Engineer: The starting design is a 70-residue minibinder against a BAH domain-containing protein from Chenopodiaceae.

The target sequence, possibly a single domain, is: MVGRRATEKTEVQDDDNRGKSKKTKVLNETEERRTDEQHNYHSEDDQEFEEGDGAQPIGEVLRVSNDGVEKKKHFKAFEFDRNRFELEDTVLVAPEEGKVKPSVTIIKDIFQTEGGSLMVCTQRFYRPEEAKNKAGGTWESRDARELFYSYHLDEVPANAVMHKCMIHCVPLHKPLLDRRQHPGFIVRKFYDYVEQQVQNLTDKECKYVLPDQHLPKE

The binder starts as: MKLKLKRIFENKNFKKLTEEEQEKLIKEKLDLEGVKIEKEEGYYKLKDDKGNLYVYEKGVNIVYIYEEEE

Predicted complex (target, then binder):
């Protein structure tokens, strides 16, 4: 009776906004009409293939913070779309509207709001073309892999984190890495986004900025 | 105008190829999709008939695949 599988419409009694894209399959039967409150929310849950892949924290709560507005639970890791991400991972974040390149960031904090949303605090790398120059003009880079390190922090939904990436910190006095042997981005400079100025990273700063796994071995 | 990142080709998928070979593969895919290459700072952009947008970031050998929302 395989035809039944092809008609999973049972979950759809929903017709909601996406009647057409059915898929995913939260194939948990049990339609217990729960009730109303979730009922109000029905349409969104059914259709969000994106929400069906929502990010989930991993592990126990590391700490709880309260910024005077709401309490937040902090975690060491989370999972999204079958990927595991942890604090200090370098990752690609979905681009803002109107842009086509992902943001490149370091995960500095992972926290869940009282409403249940999982958020990530990210420390942003700048692409040279994104870094404004106080004197005007464009910051120059000789290598398309280059990013600038910065202290710019942002908060994004955890489900905007898409993939891990490789970043190598290579001080300016060292030769550039062969990208076939060491694929990934390269960081050699720091961008002060407040003063809109760039300065070189020293060997010590490179070790401190990316301490664990992305250091080239010499 | 809303784009949703759908998939990323990992750098390792192209690691054994020379830059010329990698660009050749991307251009062959572009020809198959009938999409004109638009040059932008350090990347190639192409769009297929289904609304998928492929972005090749040449410097890091990463291909991003976006799904366009209505």
């Amino acid at each position: 009776m395989v035809g039944r599988r092809a008609t999973e419409k049972t979950e759809v009694q929903d017709d909601d906004n996406r009647g057409k894209s059915k898929k995913t399959k939260v194939l948990n039967e049990t339609e217990e009409r729960r009730t109303d409150e979730q009922h109000n929310y029905h349409s969104e849950d059914d259709q969000e293939f994106e929400e069906g892949d929502g990010a989930q924290p991993i592990g126990e709560v590391l700490r709880v913070s309260n910024d005077g507005v709401e309490k937040k639970k902090h975690f060491k890791a989370f999972e999204f779309d079958r990927n595991r991400f942890e604090l200090e991972d370098t990752v690609l974040v979905a681009p803002e509207e109107g842009k086509v390149k992902p943001s490149v960031t370091i995960i500095k904090d992972i926290f869940q709001t009282e409403g249940g949303s999982l958020m990530v605090c990210t420390q942003r790398f700048y692409r040279p073309e994104e870094a404004k120059n106080k004197a005007g003009g464009t910051w120059e880079s000789r290598d398309a892999r280059e990013l600038f390190y910065s202290y710019h922090l942002d908060e994004v939904p955890a489900n905007a984190v898409m993939h891990k990436c490789m970043i190598h910190c290579v001080p300016l006095h060292k030769p550039l890495l062969d990208r076939r042997q060491h694929p990934g981005f390269i960081v050699r400079k720091f961008y002060d986004y407040v003063e809109q100025q760039v300065q070189n990273l020293t060997d010590k700063e490179c070790k401190y900025v990316l301490p664990d796994q992305h250091l080239p071995k010499e | 105008m809303k784009l949703k990142l759908k998939r990323i080709f990992e750098n390792k998928n192209f690691k054994k190829l020379t830059e010329e070979e990698q660009e050749k593969l991307i251009k062959e895919k572009l020809d198959l999709e009938g999409v004109k290459i638009e040059k932008e700072e350090g990347y190639y952009k192409l769009k297929d008939d289904k609304g998928n947008l492929y972005v090749y970031e040449k410097g890091v050998n990463i291909v991003y695949i976006y799904e366009e929302e209505e």

How does it sit?

Analyst: All structures and binding effects here are inferred by computation, not measured. The binder mainly uses its strands. Its L5 and I8 rest on target strand residues M162 and H163. Its Y43, V55, E57, Y64 and Y66 cover a target loop containing P95, V100, K101 and P102. Binder E57, E19 and K4 form salt bridges with target R127, R179 and E50, respectively. In a binder loop, the G59 backbone hydrogen-bonds to target R179, and V60 lies against target R145 and F185.

Engineer: What does mutating the binder from L to N at position 53 do?

Analyst: The mutant underperforms the start in silico. L53, in strand 4, only grazes target V100, and the mutant has no reliable placement. Asparagine is polar and less suited to strands, so the cost may lie in the binder's fold.

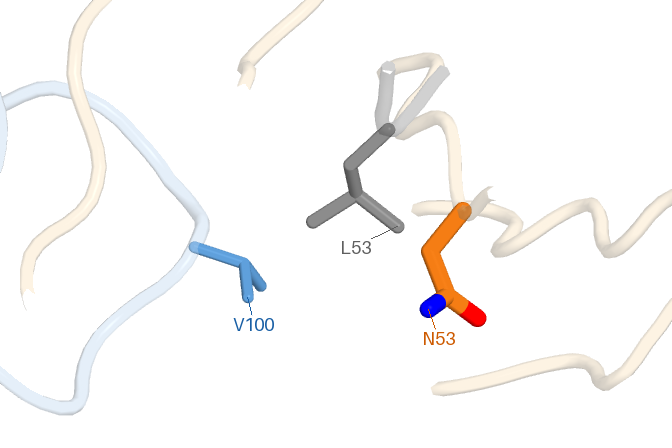
L to N at position 53 is overlaid on the earlier pose, with the old side chain gray, the new one orange and target V100 blue. Here and below, any dashes link polar atoms that lie close in one sampled model; the text follows the consensus of the predictions, so the two can differ.

Engineer: And E to G at position 57?

Analyst: In silico, it underperforms the start. E57, in strand 4, lies against target K101 and pairs with R127. Glycine offers neither that surface nor that charge, which probably explains why no dependable pose emerges.

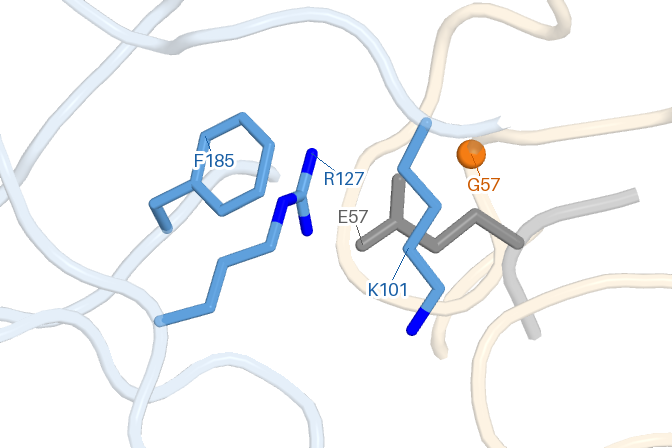
E to G at position 57 is overlaid on the earlier pose near target K101, R127 and F185.

Engineer: What about Y to I at position 43 with Y to A at position 64?

Analyst: The pair underperforms the start in silico. Y43 in strand 3 meets target K101, and Y64 in strand 5 meets target P102. With both rings gone the placement is uncertain, though this mutant cannot apportion the loss.

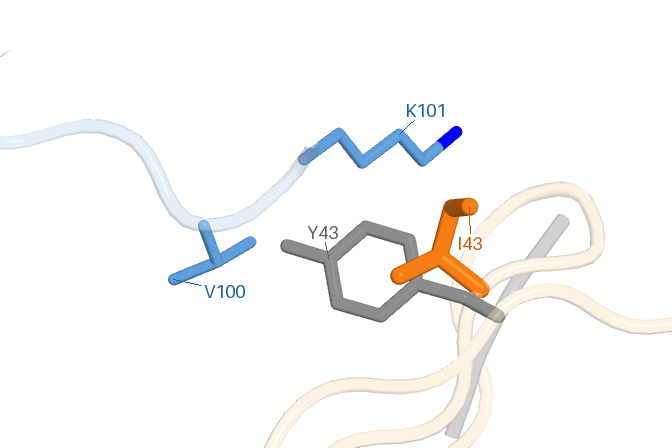
Y to I at position 43 is overlaid on the earlier pose beside target V100 and K101.

Engineer: And I to F at position 8 with Y to R at position 43?

Analyst: This also underperforms the start in silico, without a clear pose. Phenylalanine may crowd target H163, where strand 1's I8 rests, or arginine may repel target K101, which Y43 contacts.

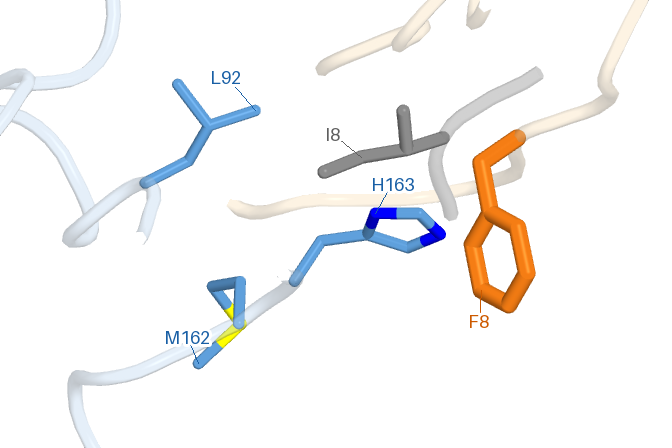
I to F at position 8 is overlaid on the earlier pose near target L92, M162 and H163.

Engineer: How about E to R at position 10 with K to D at position 16?

Analyst: This mutant outperforms the start in silico and becomes the running best, carrying both mutations forward. Both reverse a loop charge. E10 only brushes target H163, while K16, R10 and D16 have no consistent target contact. The binder adopts a different pose, but these contacts don't explain the gain.

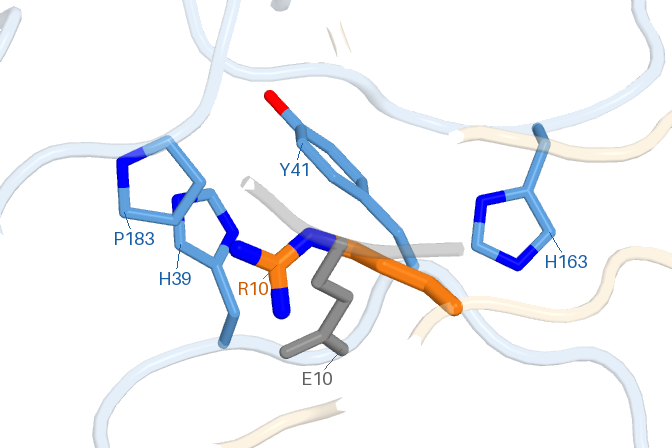
E to R at position 10 appears with target H39, Y41, H163 and P183.

Engineer: What follows from E to I at position 33 with Y to K at position 64?

Analyst: It underperforms the running best by a wide margin in silico and cannot be placed reliably. Loop residue E33 has no regular target partner, whereas Y64 covers target P102. A flexible, charged lysine plausibly suits proline less than a flat ring does, but neither mutation is isolated.

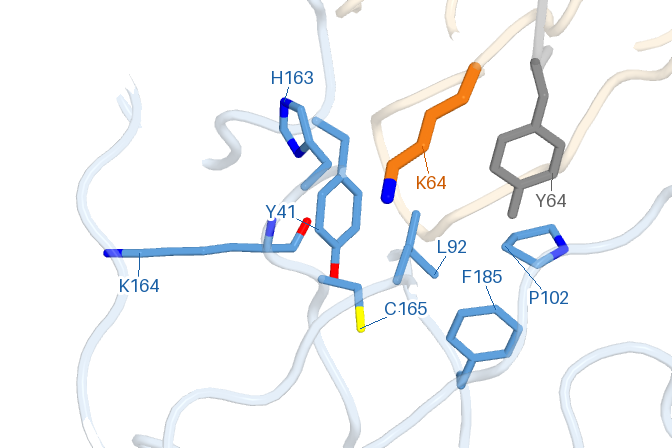
Y to K at position 64 is overlaid on the earlier pose among target residues including L92, P102 and F185.

Engineer: And Y to L at position 64 alone?

Analyst: Leucine heavily underperforms the running best in silico. Where tyrosine rests on target P102, this mutant has no trustworthy pose. Hydrophobicity alone seems insufficient, so the ring's shape or reach may matter.

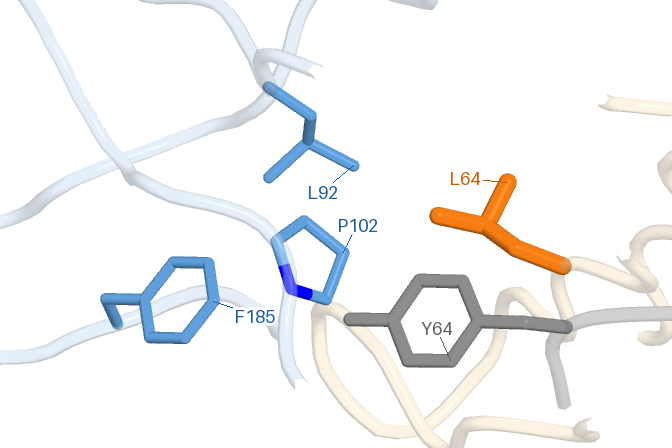
Y to L at position 64 appears with target L92, P102 and F185.

Engineer: What about G to Q at position 59?

Analyst: In silico it underperforms sharply. In the running best, this loop glycine skims target A144, R145 and R179, while the mutant's placement is unresolved. Glutamine may crowd that spot or disfavor a backbone bend that glycine allows.

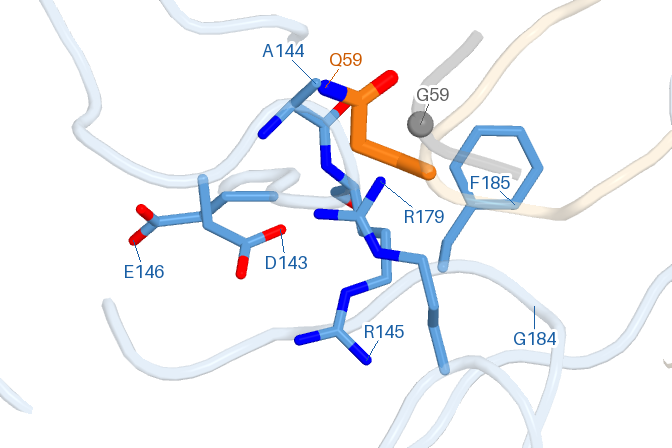
G to Q at position 59 is overlaid on the earlier pose among target residues including A144, R145 and R179.

Engineer: And F to L at position 9 with L to R at position 53?

Analyst: Together they greatly underperform the running best in silico, leaving no clear pose. F9 in strand 1 has no lasting target contact, and L53 hardly reaches target V100, so contacts explain little. Either mutation might disturb the binder's own packing.

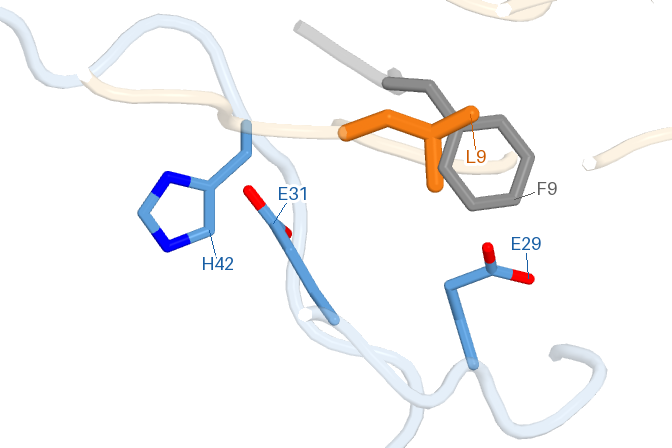
F to L at position 9 is overlaid on the earlier pose near target E29, E31 and H42.

Engineer: How does E to H at position 33 fare with L to E at position 53?

Analyst: The mutant strongly underperforms the running best in silico and has no reliable placement. E33 lacks a steady partner, and L53 only grazes target V100. A preference for hydrophobicity at position 53 would fit asparagine, arginine and glutamate alike, though only asparagine comes unaccompanied.

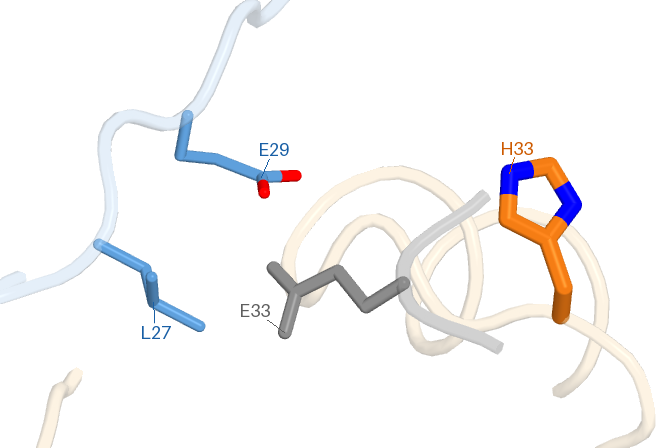
E to H at position 33 is overlaid on the earlier pose near target L27 and E29.

Engineer: What does L to Y at position 5 do?

Analyst: It far outperforms the running best in silico and is kept. Both side chains reach from strand 1 to target M162, but an aromatic face may suit methionine's sulfur-bearing chain better. The pose also shifts. Binder D16 gains a salt bridge with target R180, while binder K15 comes close to that same positive charge. Binder E19 loses its bridge to target R179, and binder V60 leaves target G184. The gain may therefore extend beyond the ring itself.

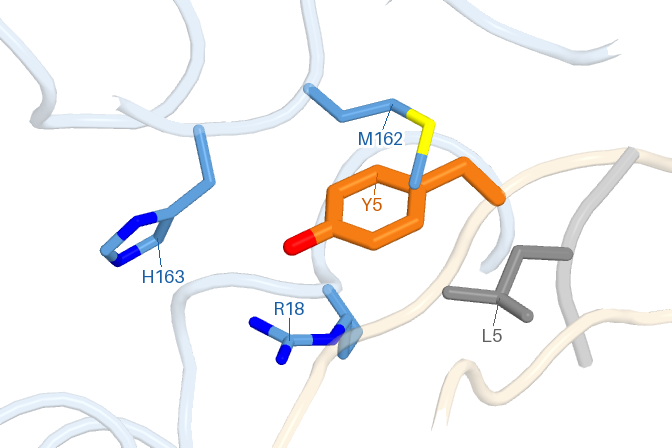
L to Y at position 5 appears with target R18, M162 and H163.

Engineer: And L to V at position 53 with E to K at position 57?

Analyst: Against the new running best, this underperforms severely in silico, with no dependable pose. Lysine puts a positive charge where E57 meets target K101 and R127, making repulsion likely. Shortening L53, at the edge of target V100, could also contribute.

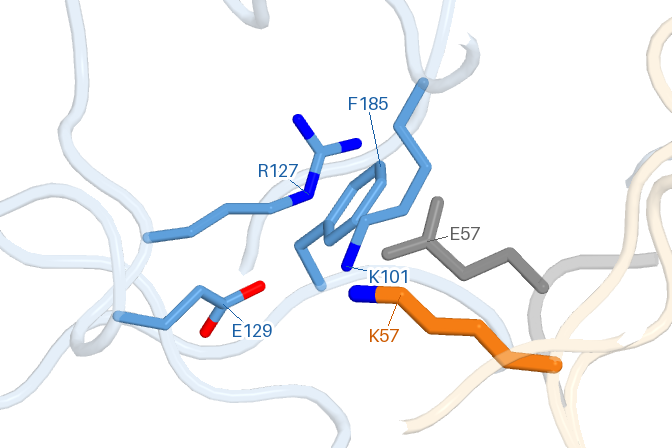
E to K at position 57 is overlaid on the earlier pose near target K101, R127, E129 and F185.

Engineer: What about K to A at position 6?

Analyst: Alanine greatly underperforms the running best in silico. K6, in strand 1, makes no persistent target contact, yet the mutant cannot be placed with confidence. The contacts leave this unexplained.

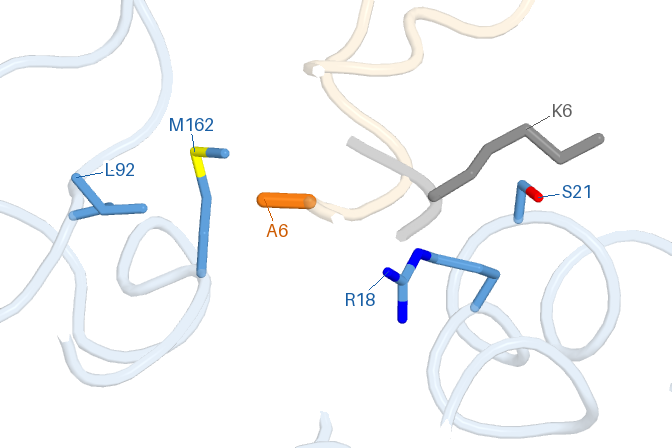
K to A at position 6 is overlaid on the earlier pose near target R18, S21, L92 and M162.

Engineer: And K to V at position 15?

Analyst: In silico, this outperforms the running best by a large margin and replaces it. Loop residue K15 forms a salt bridge with target D178 but lies against target R179 and R180, close to the latter's charge. Valine gives up the bridge and still contacts both arginines, so relief from repulsion probably outweighs the lost pairing. The pose shifts too, bringing binder Y64 against target L92.

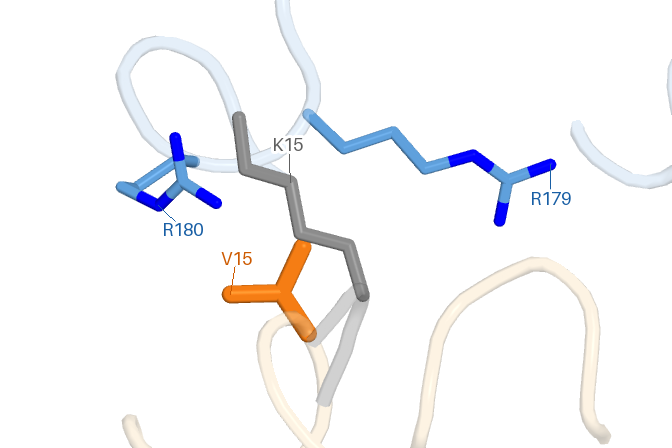
K to V at position 15 appears beside target R179 and R180, with the old binder overlaid on the new pose.

Engineer: What does Y to A at position 64 do alone?

Analyst: It heavily underperforms the running best in silico. Y64 now spans target L92 and P102, and the mutant has no settled pose. A methyl group presumably cannot cover that nonpolar patch.

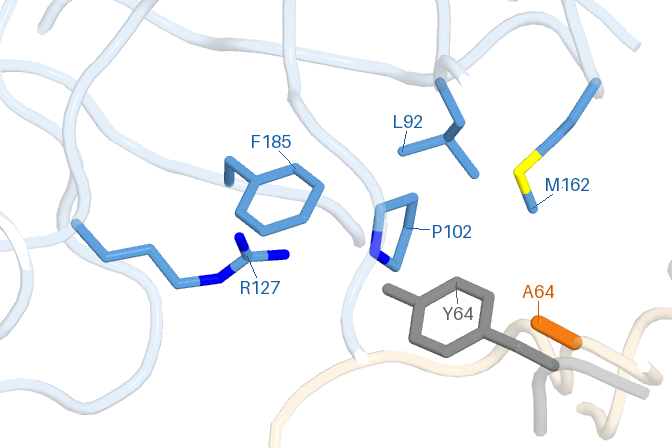
Y to A at position 64 is overlaid on the earlier pose among target residues including L92 and P102.

Engineer: And N to D at position 61?

Analyst: That mutant strongly underperforms the running best in silico. Neither residue at this strand 5 position holds a target contact, but the pose shifts and binder Y66 loses its packing against target V100. The added charge may act indirectly.

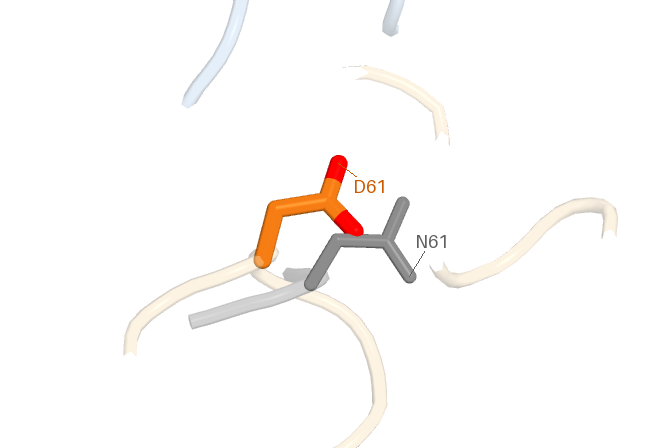
N to D at position 61 appears with no target residue near enough to draw.

Engineer: Which design is best overall?

Analyst: The one combining L to Y at position 5, E to R at position 10, K to V at position 15 and K to D at position 16. It far outperforms the start in silico, with a confidently predicted interface.

Its sequence is: MKLKYKRIFRNKNFVDLTEEEQEKLIKEKLDLEGVKIEKEEGYYKLKDDKGNLYVYEKGVNIVYIYEEEE

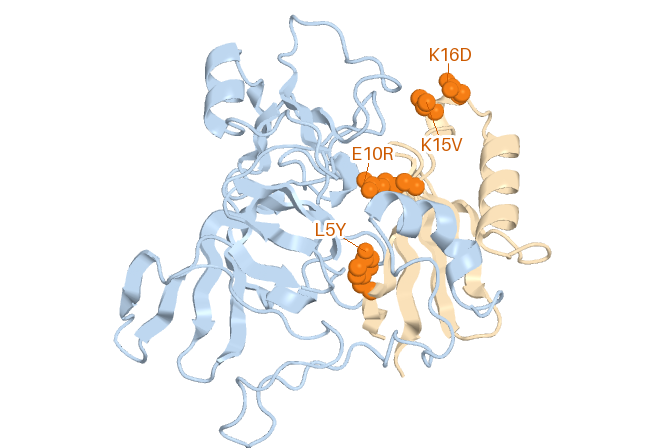
The final complex shows the target in pale blue and the binder in pale orange, with side chains that differ from the start as orange spheres.

Engineer: What does this target want from a binder?

Analyst: The predictions favor aromatic rings on its nonpolar patches: binder Y5 on target M162, Y64 on L92 and P102, and Y66 on P95 and V100. They favor acidic residues facing its arginines, with binder E57 at target R127 and D16 at R180, and an uncharged V15 against target R179 and R180. The roles of Y66 and D16 rest on modelled contacts, since neither is mutated alone. Binder I8, Y43, V55 and V60 add further packing.

They disfavor positive charge at binder position 15, loss of the acid at 57, glutamine in place of G59, and smaller or charged replacements for Y64. They also favor keeping binder K6, L53 and N61, so little contact with the target does not make a position free to change.